# Stepwise changes to a minibinder against Legionella LFA_3775

Target, the UPF0102 protein LFA_3775 from Legionella (possibly a single domain of it): MITQQTGRVAEKKALAYLQEQGLKLVTCNYSCRLGEIDLIMRDREYLVFIEVRSRTNANYGGGLASITYSKKQKIIKATSHYLLKNRVQDKFPLRFDVISLDGASSSIVWLKDAFGMDY

Starting design, a 68-residue minibinder: SGIFLKIGGKLWDFPSPKASRKFLKKELRELKKRPDAAENVERMLETVEKRGSKEDLKELKKIIKEVL

This is the structural model for those sequences.
């Protein structure tokens, strides 16, 4: 499956990049009925929830540059589910990051603290 | 579910003000040291008023009074 395979490749590249930046993997591909989280990692004191996106030249400024309100809601709901299930509410400050991968240039854009409380 | 709340520039999730009193007192004591403490407290109250229950707001106000 080209789309699924591209997504898994992007997630592996993002993970490797972030690990090189010093982040530690907690889990990948966390899923619940309310949503999904591509990567959950630790960055010093923070518990970081990471959305990985791929884009092509044809999608400059298109639907991959920003995260929709609906997608943010799904990520936040999955985050809440993760925190409750693992009993780590009020244990770490939280951060939502976005990794954007440009397949044409192989560049990585890491948006730290890309969204938060405005849902 | 819990309440996402920004305290002193850090985003937290916690079950409720009542269930998380000890945590909130600790964070408010640190917040008190900041020059933007009053603005941060105002935003915290607004967030809980919008997203929490009336009991949540009452408990948060009580905790704030105990620390500040």
């Amino acid at each position: 499956m080209i789309t699924q395979q591209t997504g898994r490749v992007a997630e592996k590249k993002a993970l490797a990049y972030l690990q090189e930046q010093g982040l530690k993997l907690v889990t990948c591909n966390y899923s619940c009925r309310l949503g999904e989280i591509d990567l959950i990692m630790r960055d010093r004191e923070y518990l970081v929830f990471i959305e990985v996106r791929s884009r092509t030249n044809a999608n400059y400024g298109g639907g991959l540059a920003s995260i929709t309100y609906s997608k943010k809601q799904k990520i936040i709901k999955a985050t809440s589910h993760y925190l409750l299930k693992n009993r780590v509410q009020d244990k770490f400050p939280l951060r939502f990051d976005v990794i954007s991968l440009d397949g044409a240039s192989s560049s990585i854009v890491w948006l730290k603290d890309a969204f938060g409380m405005d849902y | 579910s819990g309440i996402f709340l920004k305290i002193g520039g850090k985003l937290w999730d916690f079950p409720s003000p009542k269930a998380s009193r000890k945590f909130l007192k600790k964070e408010l004591r640190e917040l008190k040291k900041r020059p933007d403490a009053a603005e941060n407290v105002e935003r915290m109250l607004e967030t809980v008023e919008k997203r929490g229950s009336k009991e949540d707001l009452k408990e948060l106000k009580k905790i704030i009074k105990e620390v500040l």

The site on the target comprised a helical face (I76, T79, S80, L83, L84), strand residues Y46, L94 and F96, and loop residues E45, Q89 to P93, and M117. The binder's second strand ran alongside it, making backbone hydrogen bonds with the target's L94 and D90. All structures and binding effects described here, however plausible, were computed rather than measured.

Each step altered the current lead, initially the starting design, and was compared with it. Changes always refer to binder residues.

## 1. D13L + P15K + A38K

D13, on the second strand, touched the target's L83 and hydrogen-bonded to Q89 and the D90 backbone. P15, in the following loop, rested against Q89, while A38, in the second helix, had no lasting target contact.

The variant ranked far higher and became the current lead. L13 kept the backbone bond and lay against the target's S80, L83, L84 and Q89. K15 reached L84 as well as Q89, and K38 stayed clear. Leucine probably suited this largely nonpolar patch better than a charged aspartate, although no change was tested alone.

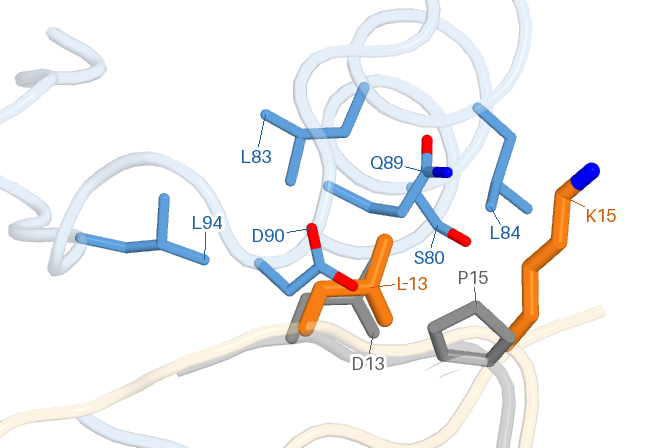
D13L + P15K beside the target's S80, L83, L84 and Q89, with old side chains gray, new ones orange and target residues blue. Only one of the repeated predictions is pictured each time, with dashes for its possible hydrogen bonds; the text counts only contacts that most of the models share.

## 2. F14T + F23N + R51I

F14, on the second strand, grazed the target's Q89 and D90. F23, in the first helix, leaned on D90, and R51, in the second, hydrogen-bonded to the M117 backbone.

The set was predicted to be highly damaging. No reliable complex emerged, so the cause was uncertain. Isoleucine cannot supply arginine's side-chain hydrogen bond, and losing both phenylalanines may have loosened the binder's fold.

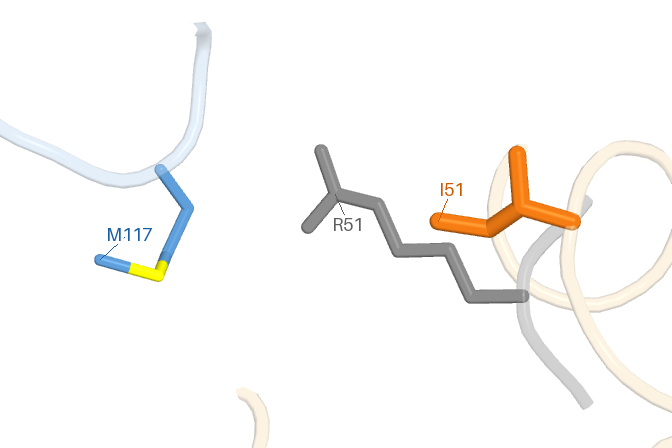
R51I near the target's M117, with the variant superposed on the lead's pose.

## 3. S1Y + W12M

S1, at the amino terminus, brushed the target's L84, while W12, on the second strand, covered D90, F92 and P93.

The pair ranked much lower. Y1 gained contact with the target's L34 and L84 and a backbone hydrogen bond to S80, but M12 retained only P93. The binder's K10 also lost its salt bridge to the target's E45, L11 its packing against L94, and R51 its bond to M117. Flexible methionine was probably a poor substitute for a flat ring on this loop.

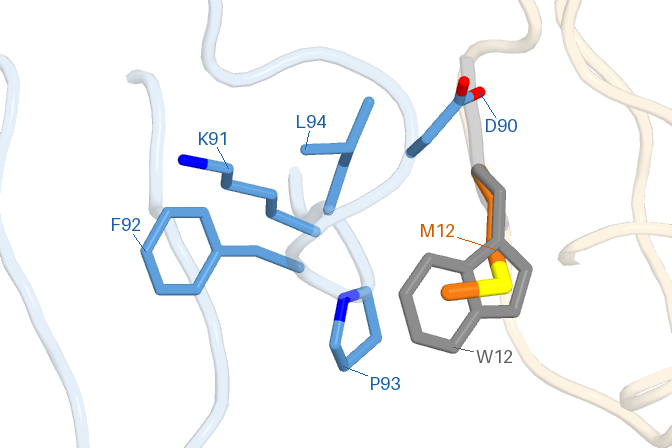
W12M beside the target's D90, F92 and P93.

## 4. W12V + L13Y

These strand neighbours met different surfaces of the target: W12 the loop at D90, F92 and P93, and L13 the patch around L83 and L84.

Together the changes were expected to hurt considerably. Y13 preserved leucine's contacts, whereas V12 only skimmed the target's F92, P93 and L94, and R51's hydrogen bond disappeared. Valine seemed too short to cover the loop, though a cost from tyrosine could not be excluded.

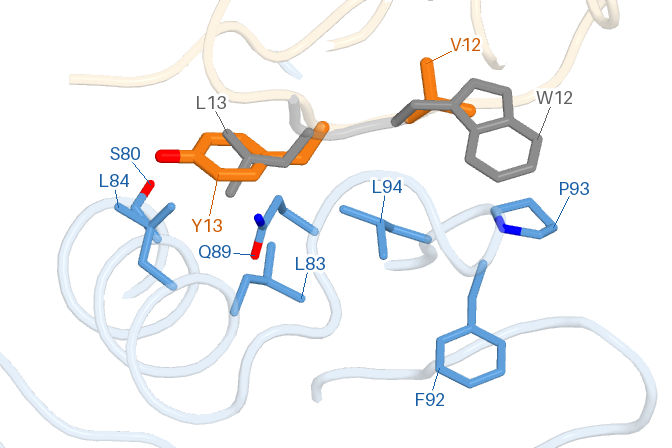
L13Y + W12V with the target's L83, L84, F92 and P93.

## 5. K10R + L13I + K15I

K10, on the second strand, formed a salt bridge with the target's E45 and touched P93. L13 and K15 both met L84 and Q89.

The combination was predicted to be strongly deleterious. R10 kept the charge but not the salt bridge. I13 exchanged the target's L84 for L94 and lost the backbone bond to D90, I15 gave up Q89, and R51's bond was lost. Even conservative replacements appeared to disturb the strand's alignment.

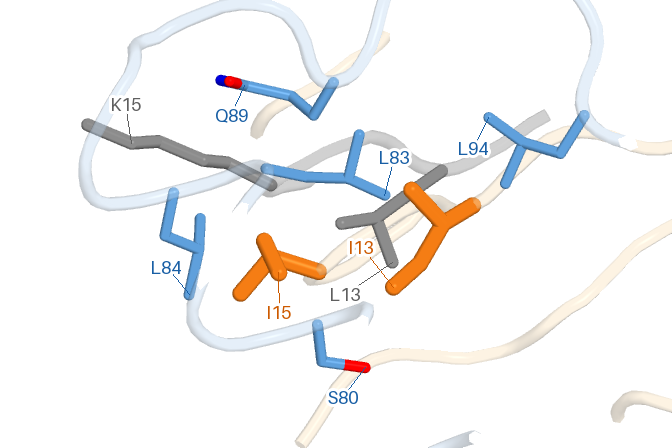
L13I + K15I beside the target's L83, L84, Q89 and L94.

## 6. F4H + F14M

F4, on the first strand, sat among the target's I76, T79, S80, L94 and M117. F14 lay at the margin, by Q89 and D90.

This variant ranked far below the current lead. H4 hydrogen-bonded to the target's S80 and still met M117, but left I76, T79 and L94, while M14 remained peripheral. The new polar bond probably could not repay the lost hydrophobic packing.

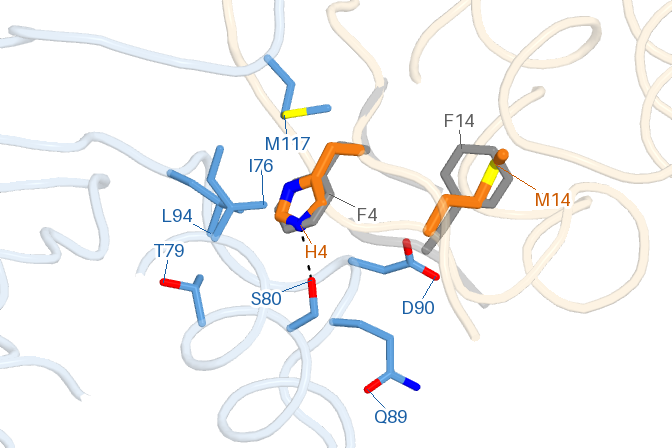
F4H + F14M with the target's I76, S80, D90 and M117.

## 7. K10R + L13I + F23Y

In the current lead, K10 paired with the target's E45, L13 covered L83 and L84, and F23 rested on D90.

The changes were predicted to be severely damaging, and the binder could not be placed with confidence. K10R + L13I had also featured in step 5, which cast suspicion on that pair without clearing F23Y.

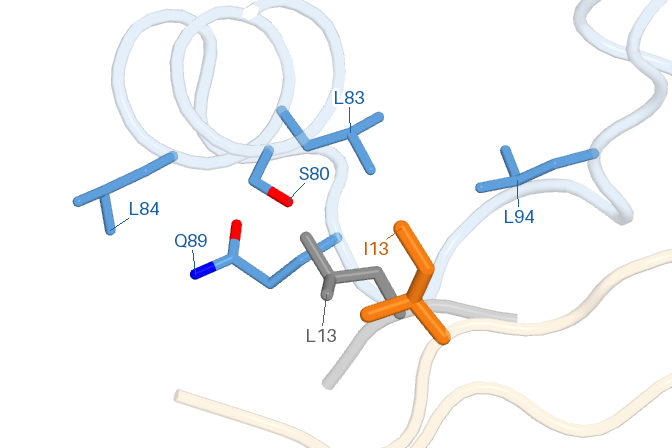
L13I beside the target's S80, L83, L84 and Q89.

## 8. L11Y + F14W + R51Q

L11, on the second strand, made a backbone bond with the target's L94 and nestled against L94, F96 and M117. F14 lightly met Q89 and D90, and R51 bonded to M117.

The result ranked much lower. Y11 kept the backbone bond but traded the target's F96 for G116, W14 lost touch with the target, and Q51 made only glancing contacts. The binder's W12, L13 and S20 each lost an interaction with the target's D90, suggesting that the larger rings had displaced the strand.

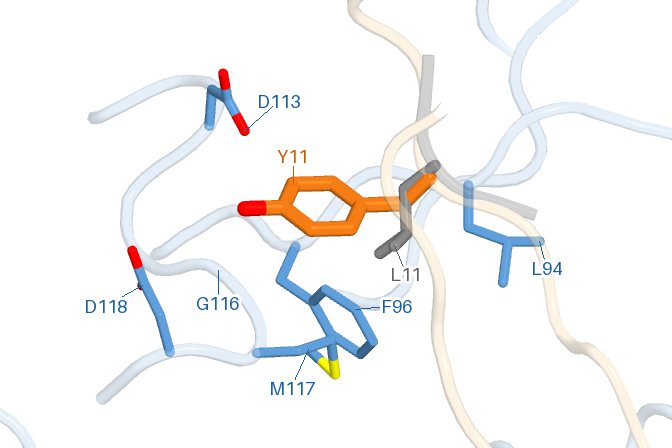
L11Y among the target's L94, F96, G116 and M117.

## 9. L11V + K15Y

L11 lay against the target's L94, F96 and M117, and K15 against L84 and Q89.

A large deleterious effect was predicted. V11 held the backbone bond but none of the side-chain packing, Y15 had no persistent target contact, and R51's bond was again missing. Valine probably lacked the reach for this hydrophobic surface.

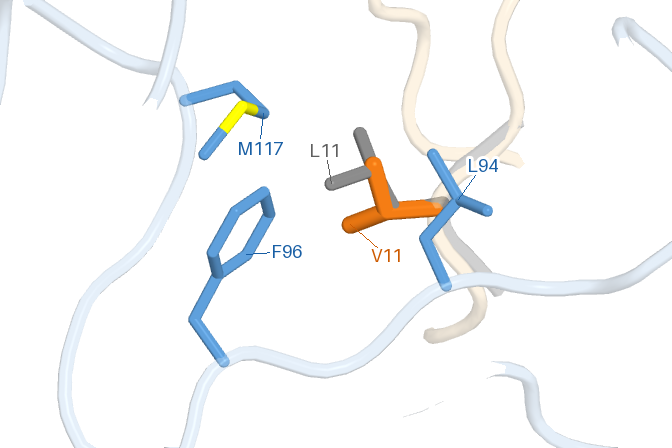
L11V opposite the target's L94, F96 and M117.

## 10. F4Y + L13V

F4 occupied the hollow between the target's I76, T79, S80, L94 and M117, while L13 spanned S80, L83, L84 and Q89.

The pair was expected to hurt markedly. Y4 gained hydrogen bonds to the target's I76 backbone and to S80 but lost T79. V13 reached L94 while leaving S80 and L84, and the binder's S1 gained a backbone bond to Q89. As in step 6, added hydrogen bonds apparently did not offset poorer packing.

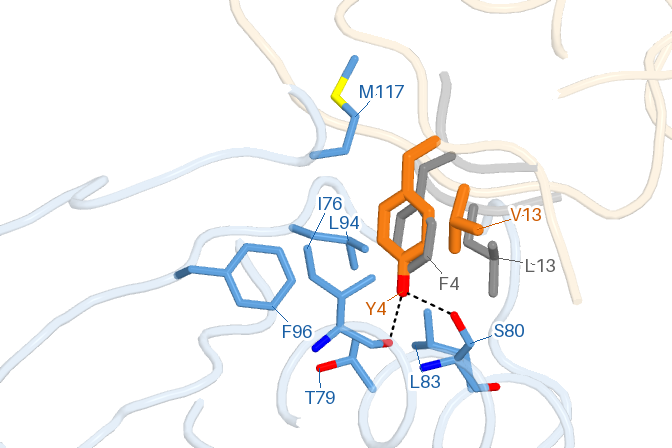
F4Y + L13V with the target's I76, T79, S80, L83 and L94.

## 11. F4V + L11H + K15H

F4 and L11 shared the target's L94 and M117, and K15 touched L84 and Q89.

The variant ranked far lower, with no dependable binding arrangement. Shrinking one hydrophobic side chain and making its neighbour polar plausibly undermined the centre of the interface.

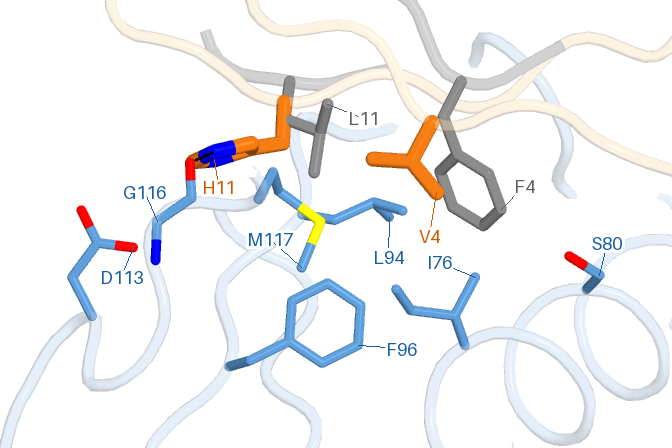
L11H + F4V near the target's I76, L94, F96 and M117.

## 12. K10L + L11M + L13M

Along the second strand, K10 engaged the target's E45, L11 its L94, F96 and M117, and L13 the patch around L83.

These changes were predicted to be very damaging, and the binder's position was unresolved. Leucine could not form the salt bridge, and the more flexible methionines may have fitted less snugly, but no contacts were available to confirm this.

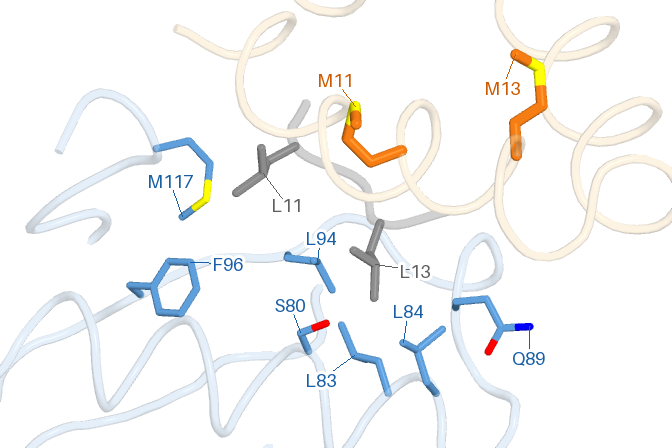
L11M + L13M near the target's L83, L84, L94 and F96, with the variant overlaid on the lead's pose.

## 13. L11V + F14Q + R51M

L11 and R51 both contacted the target's M117, by packing and hydrogen bonding respectively, while F14 skirted Q89 and D90.

The set ranked far lower and yielded no trustworthy complex. Valine had already lost its packing in step 9, and methionine could not replace arginine's bond, so the hold around the target's M117 may have weakened.

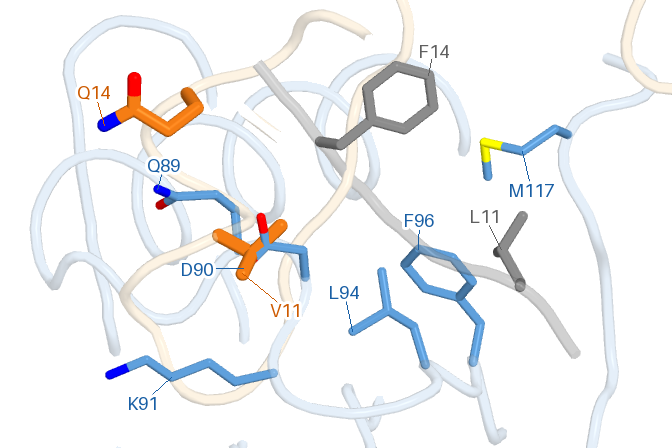
L11V + F14Q near the target's Q89, D90, L94 and F96, with the variant superposed on the lead's pose.

## 14. W12F + F14L

W12 lay across the target's D90, F92 and P93, and F14 made marginal contact with Q89 and D90.

The pair was predicted to be beneficial and became the current lead. F12 retained the target's F92 and P93 but released D90, L14 just reached D90, and the binder's K15 gained a backbone hydrogen bond to it. Unlike methionine or valine, phenylalanine preserved a flat aromatic face. The smaller side chains may have let the strand's end settle closer, though their contributions could not be separated.

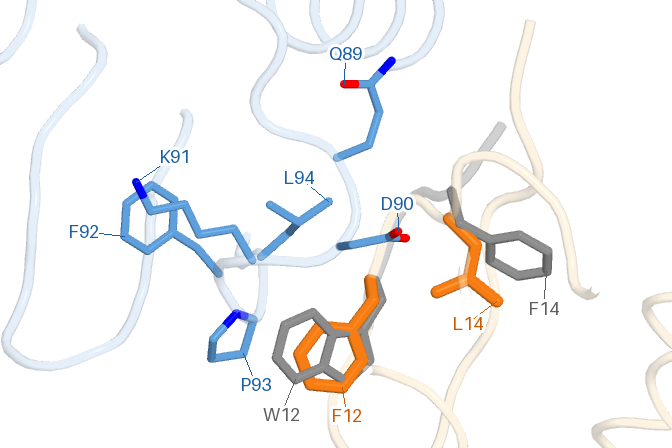
W12F + F14L beside the target's Q89, D90, F92 and P93.

## 15. S1V + L14Y + R51K

In the new lead, S1, L14 and R51 only brushed the target's L84, D90 and M117, respectively.

The changes were predicted to be strongly deleterious. Each new residue kept the same faint contact, but K15 lost its backbone bond to the target's D90. A ring at position 14 may have hindered that bond, although the contacts hardly explained so large a fall.

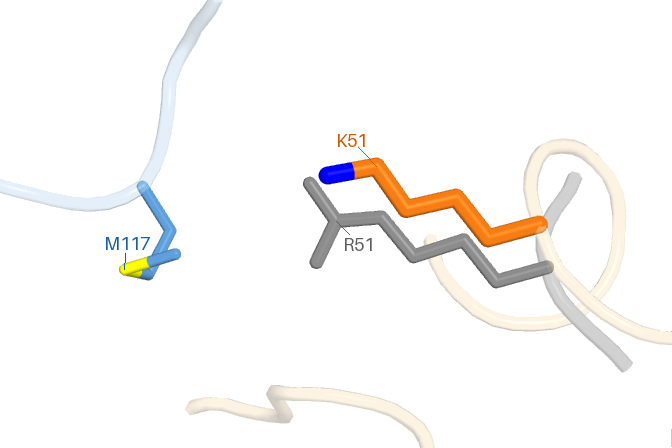
R51K beside the target's M117.

## 16. A19S + N40Q

A19, in the loop after the second strand, grazed the target's D90. N40, in the second helix, had no sustained target contact.

The variant ranked much lower, and no convincing placement was found. The original contacts offered no explanation for such an effect from mild changes.

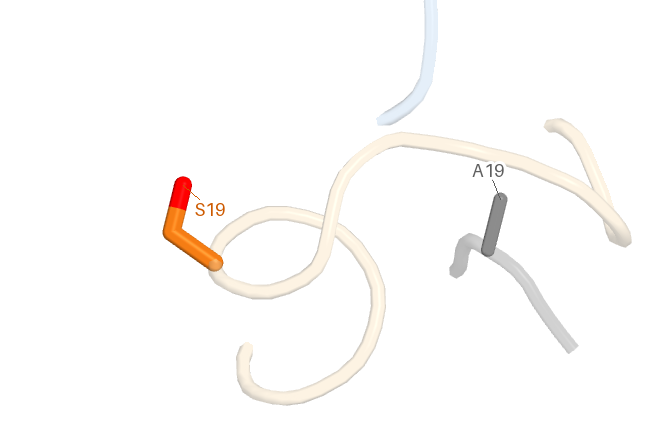
A19S, with the variant overlaid on the lead's pose and no target residue near enough to draw.

## 17. L14K + A19L + F23D

All of these positions bordered the target's D90, L14 and A19 lightly and F23 more closely.

The combination was expected to hurt greatly, and the modelled complex was unreliable. Aspartate at position 23 would put a negative charge beside the target's D90 while removing a ring that may support the binder's fold.

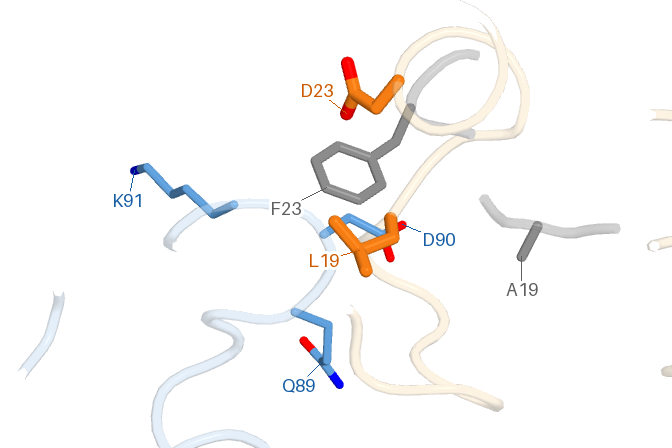
F23D + A19L near the target's Q89, D90 and K91, with the variant superposed on the lead's pose.

## 18. P17I + A19S + N40Q

Neither the loop residue P17 nor the helical N40 regularly touched the target, and A19 only skimmed its D90.

The set was predicted to be neutral and was not carried forward. The changed positions remained peripheral, while K15 exchanged its backbone bond to the target's D90 for contact with L84. Only P17I distinguished this variant from step 16, so it may have compensated through the loop's conformation, but the contacts did not show how.

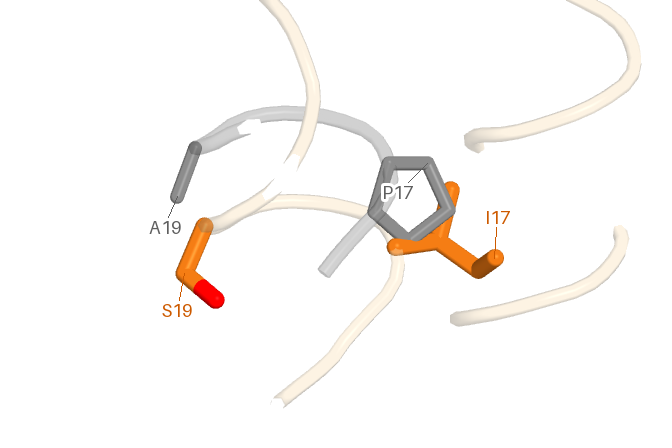
A19S + P17I, with no target residue close enough to draw.

## The resulting design

The best design came from step 14 and carried W12F + D13L + F14L + P15K + A38K. It ranked far higher than the start, and its interface was predicted with confidence.

Final sequence: SGIFLKIGGKLFLLKSPKASRKFLKKELRELKKRPDAKENVERMLETVEKRGSKEDLKELKKIIKEVL

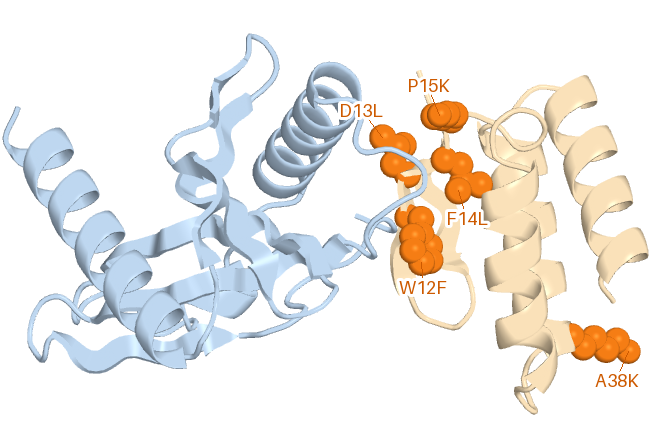
The final complex, with the target pale blue, the binder pale orange and side chains differing from the start as orange spheres.

## What the target wants from a binder

The predictions favor a strand held by backbone hydrogen bonds from binder positions 11 and 13 to the target's L94 and D90, with closely fitted hydrophobic side chains around it. They favor phenylalanine at position 4 for the target's I76, T79, L94 and M117, leucine at 11 beside M117, a compact aromatic ring at 12 over F92 and P93, and leucine at 13 against L83 and L84.

At the edges, they favor lysine at position 10 for the target's E45. Around its D90, they favor hydrogen bonds from the binder's S20 and K15 backbone, packing from F23, and a modest nonpolar residue such as leucine at 14.

They argue against polar rings at positions 4 and 11, short branched side chains at 4 and 11 to 13, loss of the ring at 12 or 23, and trading hydrophobic packing for extra hydrogen bonds. Because every step combined changes, these preferences remain inferences about individual positions.